# Mutational analysis of a minibinder against an ArsR-family regulator

The target was an ArsR-family DNA-binding transcriptional regulator from *Cohaesibacter gelatinilyticus*. Its binding site comprised a largely hydrophobic helical surface near the N-terminus, with acidic residues at one end, together with the last helix and the C-terminal tail.

Target sequence: MDEQMRQQDNADAAFDEDQVKALAALAQNTRLRTFRLLSQAGEQGLVAGVISKDLSVPHNTLSTHLAILTRAGLIRQSKEGRNVRYFVRRDRVQSLVTSLLQDCRKE

Starting minibinder, 85 residues: GFEERLKALVEVLREVLPERFLKRLERIGSRIIRAAEKDPGGNLKDAERLIFSLMKALGLQVTRDEKKRERIRKRYERIMEEIDS

This is the structural model for those sequences.
Amino acid sequence: MDEQMRQQDNADAAFDEDQVKALAALAQNTRLRTFRLLSQAGEQGLVAGVISKDLSVPHNTLSTHLAILTRAGLIRQSKEGRNVRYFVRRDRVQSLVTSLLQDCRKE
Amino acid sequence: GFEERLKALVEVLREVLPERFLKRLERIGSRIIRAAEKDPGGNLKDAERLIFSLMKALGLQVTRDEKKRERIRKRYERIMEEIDS
């Protein structure tokens, strides 16, 4: 009984912390715009230079935001020669949305 | 401040979202604000806008009652005006 309750509490706390990390990463204008642009690109993704140009954000500033989004598990990267291509992690985003929607219905 | 705006939106959302879920949203929102306070590249207004936009979207997702939906939109718009003022 007590151990089962502790395990459930730990699982709930881990979900909350994971959700906070993801939402906090999106709680900044440039990061949100970057995420939306990558979402529109779908499985094709975008190289950093294209993101920088489209959003009119300097490369060094964008690199910091991309690192934050990557650490939050919202995007992933793939090396293409001298370029780095970024993708939304669709599995992670779908899991976040599903969790929120499942918990928000009234009985 | 943030806490007052949060309570104001929760008041309307209580009509359409479960109490346990609302308390979870309040907890998550408070943690996002604390994270934004420590984020050198962020600002509190961006964090508040995200939190309240998410809460509005969730409320609108779960009800088709247009009167409840309009109350949610109006409360959200007043909150956003306060943030932007």
């Amino acid at each position: 009984m007590d151990e089962q309750m502790r395990q459930q509490d730990n699982a709930d706390a881990a979900f909350d912390e994971d959700q906070v990390k993801a939402l906090a990463a999106l709680a900044q204008n440039t990061r949100l715009r970057t995420f939306r642009l990558l979402s529109q690109a779908g499985e094709q993704g975008l190289v950093a230079g294209v993101i920088s140009k489209d959003l009119s954000v300097p490369h060094n500033t964008l690199s910091t935001h991309l690192a934050i989004l990557t650490r939050a598990g919202l995007i992933r990267q793939s090396k293409e020669g001298r370029n780095v291509r970024y993708f939304v992690r669709r599995d992670r985003v779908q899991s976040l949305v599903t969790s929120l929607l499942q918990d928000c219905r009234k009985e | 401040g943030f806490e007052e705006r949060l309570k104001a939106l929760v008041e309307v959302l209580r009509e359409v979202l479960p109490e346990r879920f609302l308390k979870r949203l309040e907890r998550i929102g408070s943690r996002i604000i604390r994270a934004a306070e420590k984020d050198p590249g962020g600002n509190l207004k961006d964090a508040e806008r995200l939190i309240f936009s998410l809460m509005k979207a969730l409320g609108l997702q779960v009800t088709r009652d247009e009167k409840k939906r309009e109350r949610i939109r109006k409360r959200y718009e007043r909150i956003m005006e306060e943030i932007d003022s």

The binder met the site mainly through helices 2 and 3. Each mutant was made from the running best and compared with it. All structures and outcomes were computational predictions, and none was confirmed by experiment.

## 1. I to L at position 32

Mutating I to L at position 32, in helix 2, gave a design that ranked worse, so isoleucine stayed. Leucine kept the packing against target L23 and added A24, but binder G41 lost its backbone hydrogen bond to target Q28. The different branching may have shifted the loop that follows helix 2.

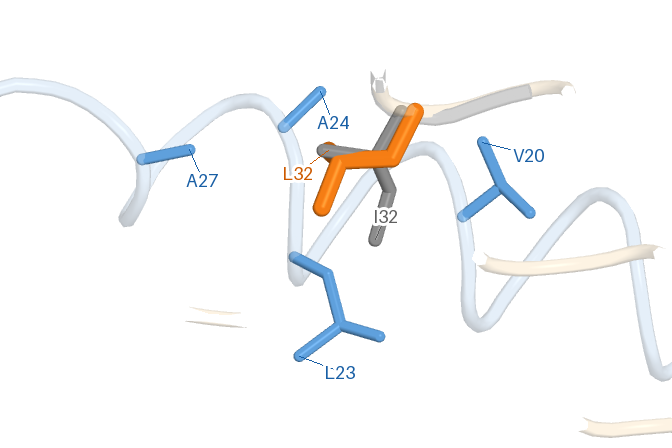
I to L at position 32 near target V20, L23, A24 and A27, with the old side chain gray, the new one orange and target residues blue. Here and below, any dashes link polar atoms that lie close in one sampled model; a bond that most other predictions lack is treated as absent in the text.

## 2. L to F at position 50

The mutation of L to F at position 50, in helix 3, was predicted to strengthen binding and was carried forward. Leucine had rested against target L23, L26 and A27. Phenylalanine retained these partners and also reached target L32, suggesting that the hydrophobic patch had room for a larger nonpolar side chain.

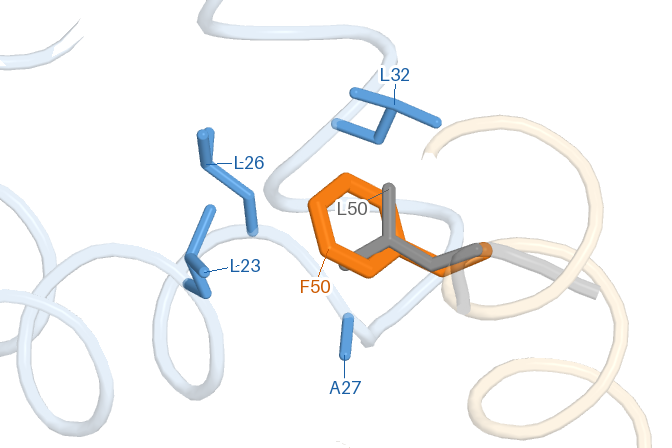
L to F at position 50, with target L23, L26, A27 and L32.

## 3. R to I at position 24

The mutant carrying R to I at position 24, in helix 2, underperformed in silico and was dropped. Arginine had packed against target F15 and D16, formed salt bridges with D16 and D103, and hydrogen-bonded to Q19. Isoleucine only grazed D16. A short, uncharged side chain was probably a poor match for this acidic, polar region.

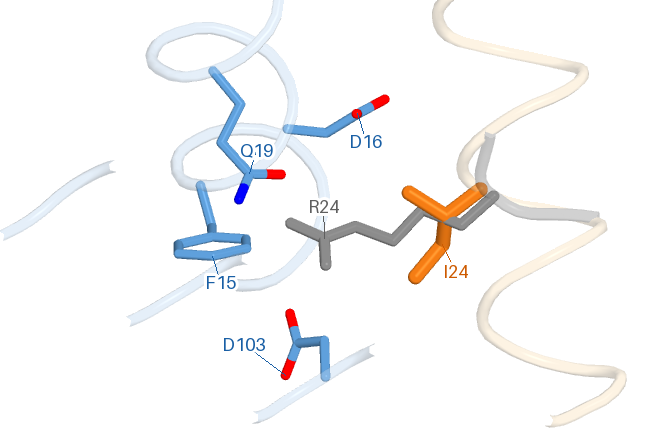
R to I at position 24, with target F15, D16, Q19 and D103.

## 4. L to Y at position 58

With L to Y at position 58, in helix 3, the design ranked far worse. Leucine had only brushed target L100 and L101, whereas tyrosine packed against them. Elsewhere, binder R24 lost its packing with target D16, as did binder Q61 with target L101. Accommodating the bulky ring may have disturbed the wider interface, and leucine was retained.

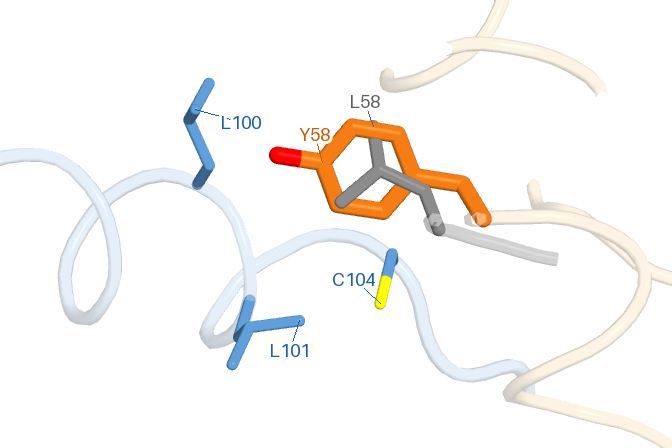
L to Y at position 58, with target L100, L101 and C104.

## 5. A to W at position 47

Changing A to W at position 47, in helix 3, was predicted to be very harmful and was not kept. Alanine had made marginal contact with target A27. The mutant could not be placed reliably on the target, so no new contacts could be interpreted. Lack of room for tryptophan was a plausible cause.

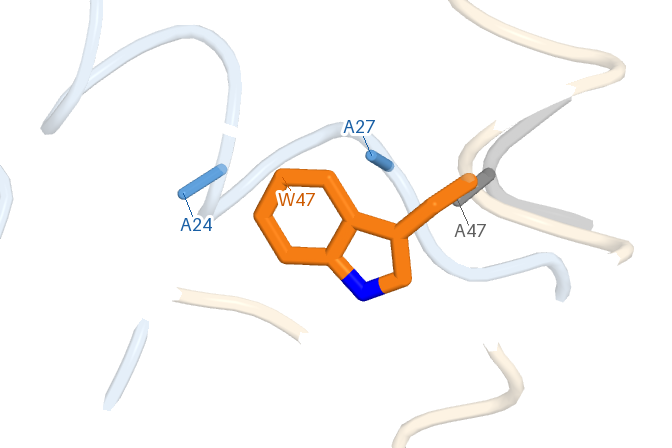
A to W at position 47, with target A24 and A27.

## 6. F to Q at position 21

The mutation of F to Q at position 21, in helix 2, left the ranking about the same and was not adopted. Like phenylalanine, glutamine lay against target D103 and C104, and it added a hydrogen bond to the backbone of target L100. Binder L58 also gained packing with target L100 and C104. These gains may have offset the loss of the aromatic ring.

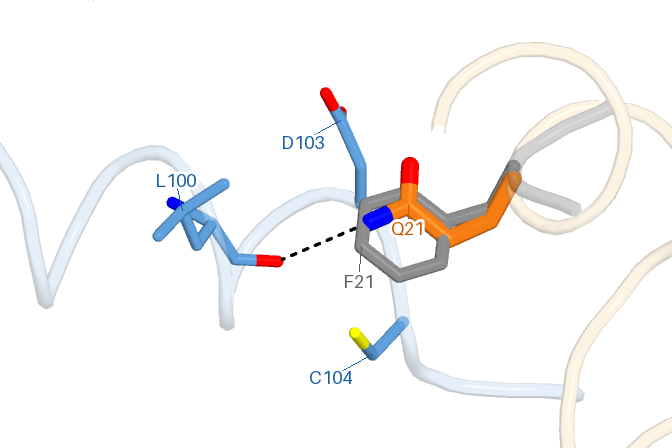
F to Q at position 21, with target L100, D103 and C104.

## 7. F to Y at position 21

The mutant with F to Y at position 21 outperformed the running best in silico and replaced it. Tyrosine preserved the contacts with target D103 and C104, packed against L100 and hydrogen-bonded to its backbone. The advantage probably came from combining an aromatic surface with a hydrogen-bonding group, which phenylalanine and glutamine had offered only separately.

Binder V62 also gained contact with target R105. The improvement came even though binder R24 lost its packing with target D16 and its salt bridge to D103, and binder Q61 lost its packing with target L101.

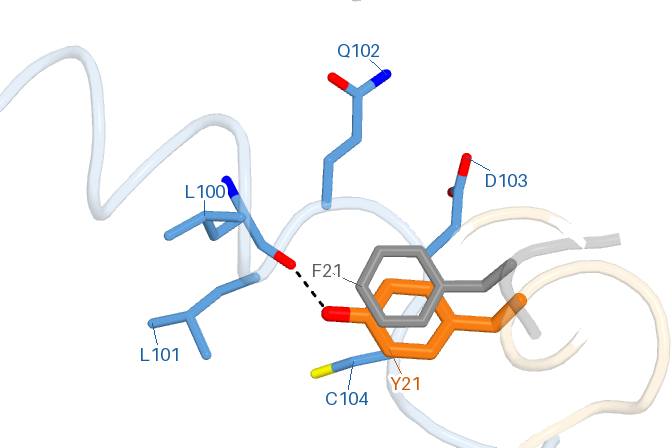
F to Y at position 21, with target L100 through C104.

## 8. K to E at position 38

Mutating K to E at position 38, in helix 2, was predicted to be harmless but brought no gain, and lysine stayed. Neither residue contacted the target consistently, which probably explained the indifference to a charge reversal.

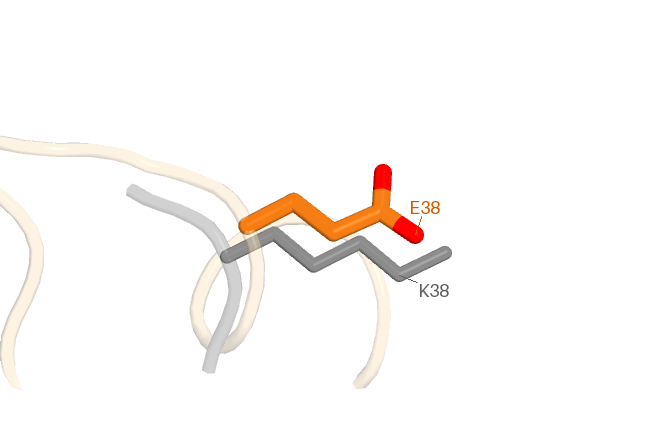
K to E at position 38, with no target residue near enough to be drawn.

## 9. L to F at position 58

The mutation of L to F at position 58 was predicted to weaken binding and was discarded. Phenylalanine turned leucine's light contact with target L100 and L101 into closer packing, while binder V62 lost its packing with target R105. The penalty was smaller than tyrosine's had been in the earlier background, but it suggested that a ring fitted poorly even without a hydroxyl.

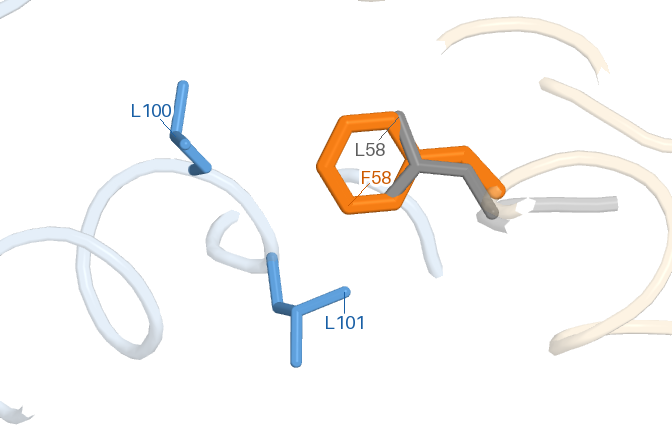
L to F at position 58, with target L100 and L101.

## 10. Q to I at position 61

With Q to I at position 61, in helix 3, the mutant ranked about level with the running best, which was retained. Both side chains only skimmed target L101 and R105, so greater hydrophobicity apparently had little to act on. Binder V62 again lost its packing with target R105, implying that this loss alone did not explain the preceding mutant's penalty.

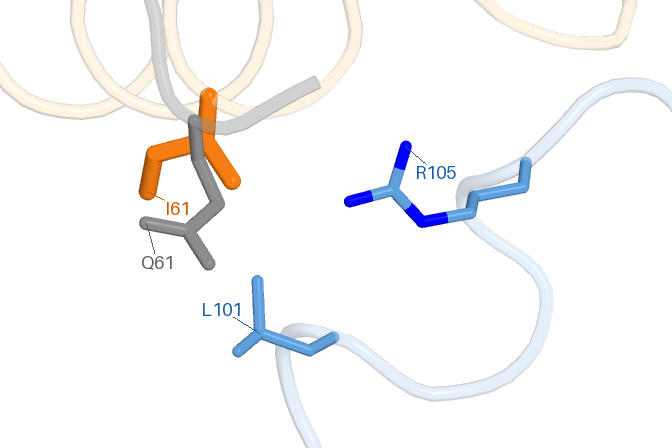
Q to I at position 61, with target L101 and R105.

## 11. L to R at position 58

The mutant with L to R at position 58 underperformed by a wide margin in silico and was set aside. Arginine packed against target L101, where leucine had lightly touched L100 and L101. The contacts alone did not explain the result, although placing a charge beside these leucines was probably costly. Taken together, the mutations here suggested that extra size was unfavorable, particularly when combined with polarity.

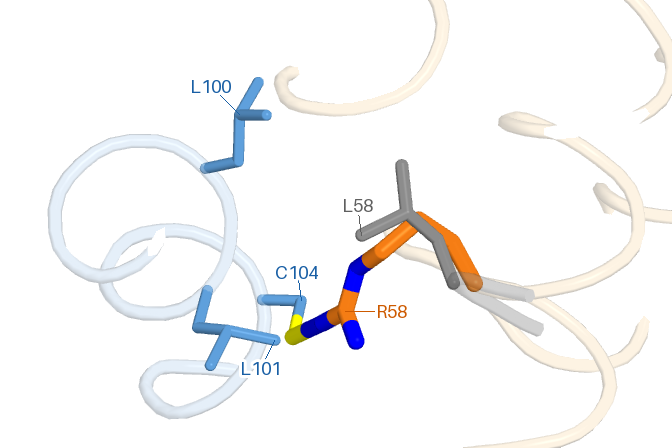
L to R at position 58, with target L100, L101 and C104.

## 12. R to S at position 27

Changing R to S at position 27, in helix 2, was predicted to be neutral, and arginine remained. Its salt bridge to target D16 disappeared in the mutant, and serine found no lasting partner. The bridge seemed dispensable, perhaps because binder R24 also paired with D16.

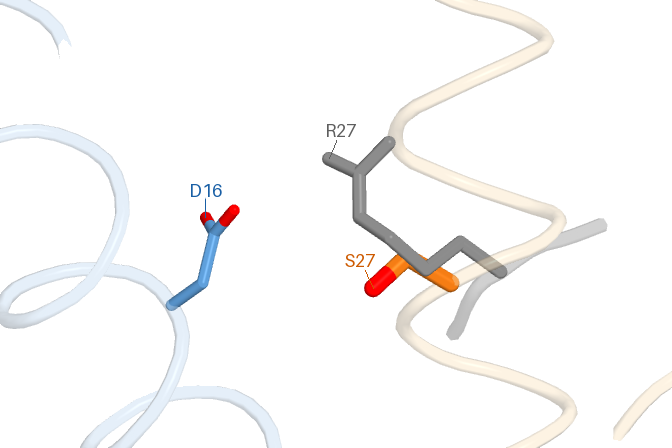
R to S at position 27, with target D16.

## 13. Y to I at position 21

The mutation of Y to I at position 21 was predicted to weaken binding greatly, so tyrosine was kept. Isoleucine contacted target L101 and C104 but gave up the hydrogen bond to L100 and the packing with L100 and D103. Binder P18 also lost its packing with target R105 and K106, and binder V62 with target C104.

Closer contact of binder L58 with target L100 and L101 did not compensate. With neither a ring nor a polar group, isoleucine appeared unable to hold the target's tail in position.

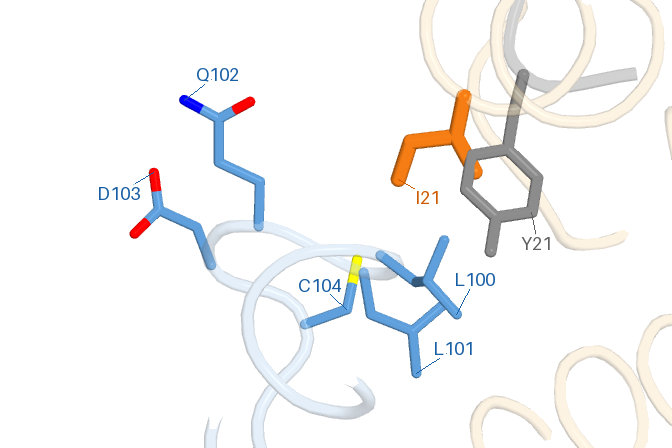
Y to I at position 21, with target L100 through C104.

## 14. R to K at position 31

Mutating R to K at position 31, in binder helix 2, left the ranking essentially unchanged and was not carried forward. Lysine kept arginine's packing against target V20 but, despite its positive charge, did not reproduce the salt bridge to target E17. That bridge apparently contributed little.

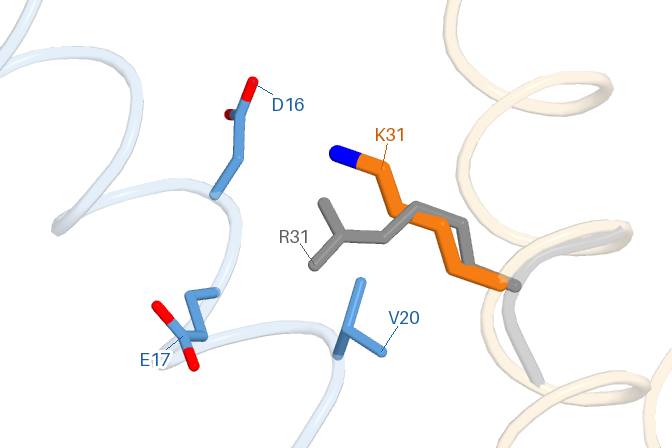
R to K at position 31, with target D16, E17 and V20.

## 15. R to N at position 31

The mutation of R to N at position 31 was predicted to be harmless, without displacing the running best. The shorter, neutral asparagine also lost the bridge to target E17 and still touched V20, suggesting that neither length nor charge was required.

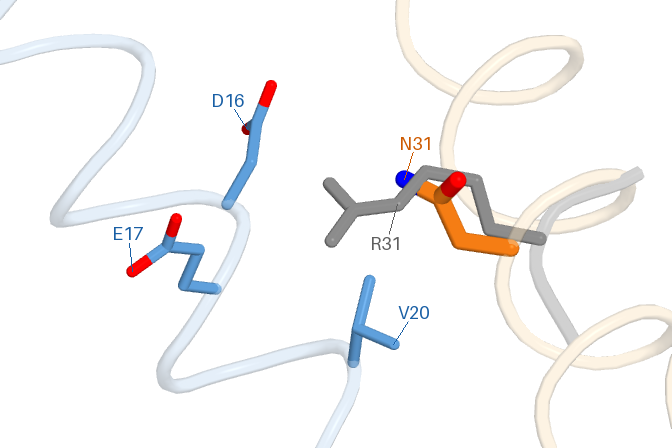
R to N at position 31, with target D16, E17 and V20.

## 16. R to V at position 31

The mutant with R to V at position 31 roughly matched the running best in silico, and arginine was retained. Valine could not pair with target E17 but maintained contact with V20. Every residue tried here preserved that packing, which may account for the tolerance.

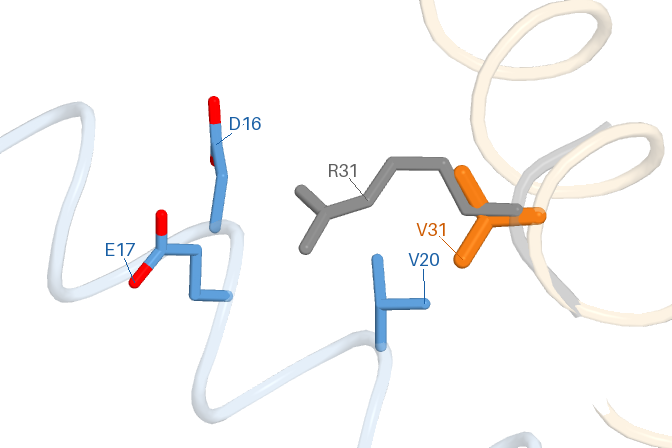
R to V at position 31, with target D16, E17 and V20.

## The final design and the target's preferences

The best design overall was mutant 7, which combined L to F at position 50 with F to Y at position 21. It ranked far better than the starting design, and its interface was predicted with confidence.

Final sequence: GFEERLKALVEVLREVLPERYLKRLERIGSRIIRAAEKDPGGNLKDAERFIFSLMKALGLQVTRDEKKRERIRKRYERIMEEIDS

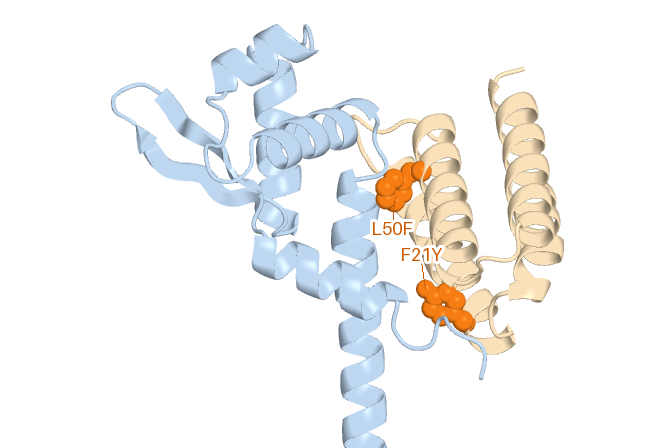
The final complex, with the target pale blue, the binder pale orange and the mutated side chains, Y21 and F50, as orange spheres.

The predictions favored a large hydrophobic residue, phenylalanine, at binder position 50, against target L23, L26, A27 and L32. At position 21 they favored tyrosine, whose ring lay against the start of the target's tail and whose hydroxyl could reach the L100 backbone. At position 24 they preferred the long, charged arginine to isoleucine, beside target F15, D16 and Q19. Binder R14, L17, P18 and V62 also engaged the tail, and I28, D39, G41, D46 and L54 the N-terminal part of the site, but their importance was not tested.

The predictions also favored keeping binder I32, the small A47 and the aliphatic L58, while positions 27, 31, 38 and 61 tolerated the mutations tried. The changes to avoid, on this computed evidence, were isoleucine at position 21 or 24, leucine at 32, tryptophan at 47, and an aromatic residue or arginine at 58.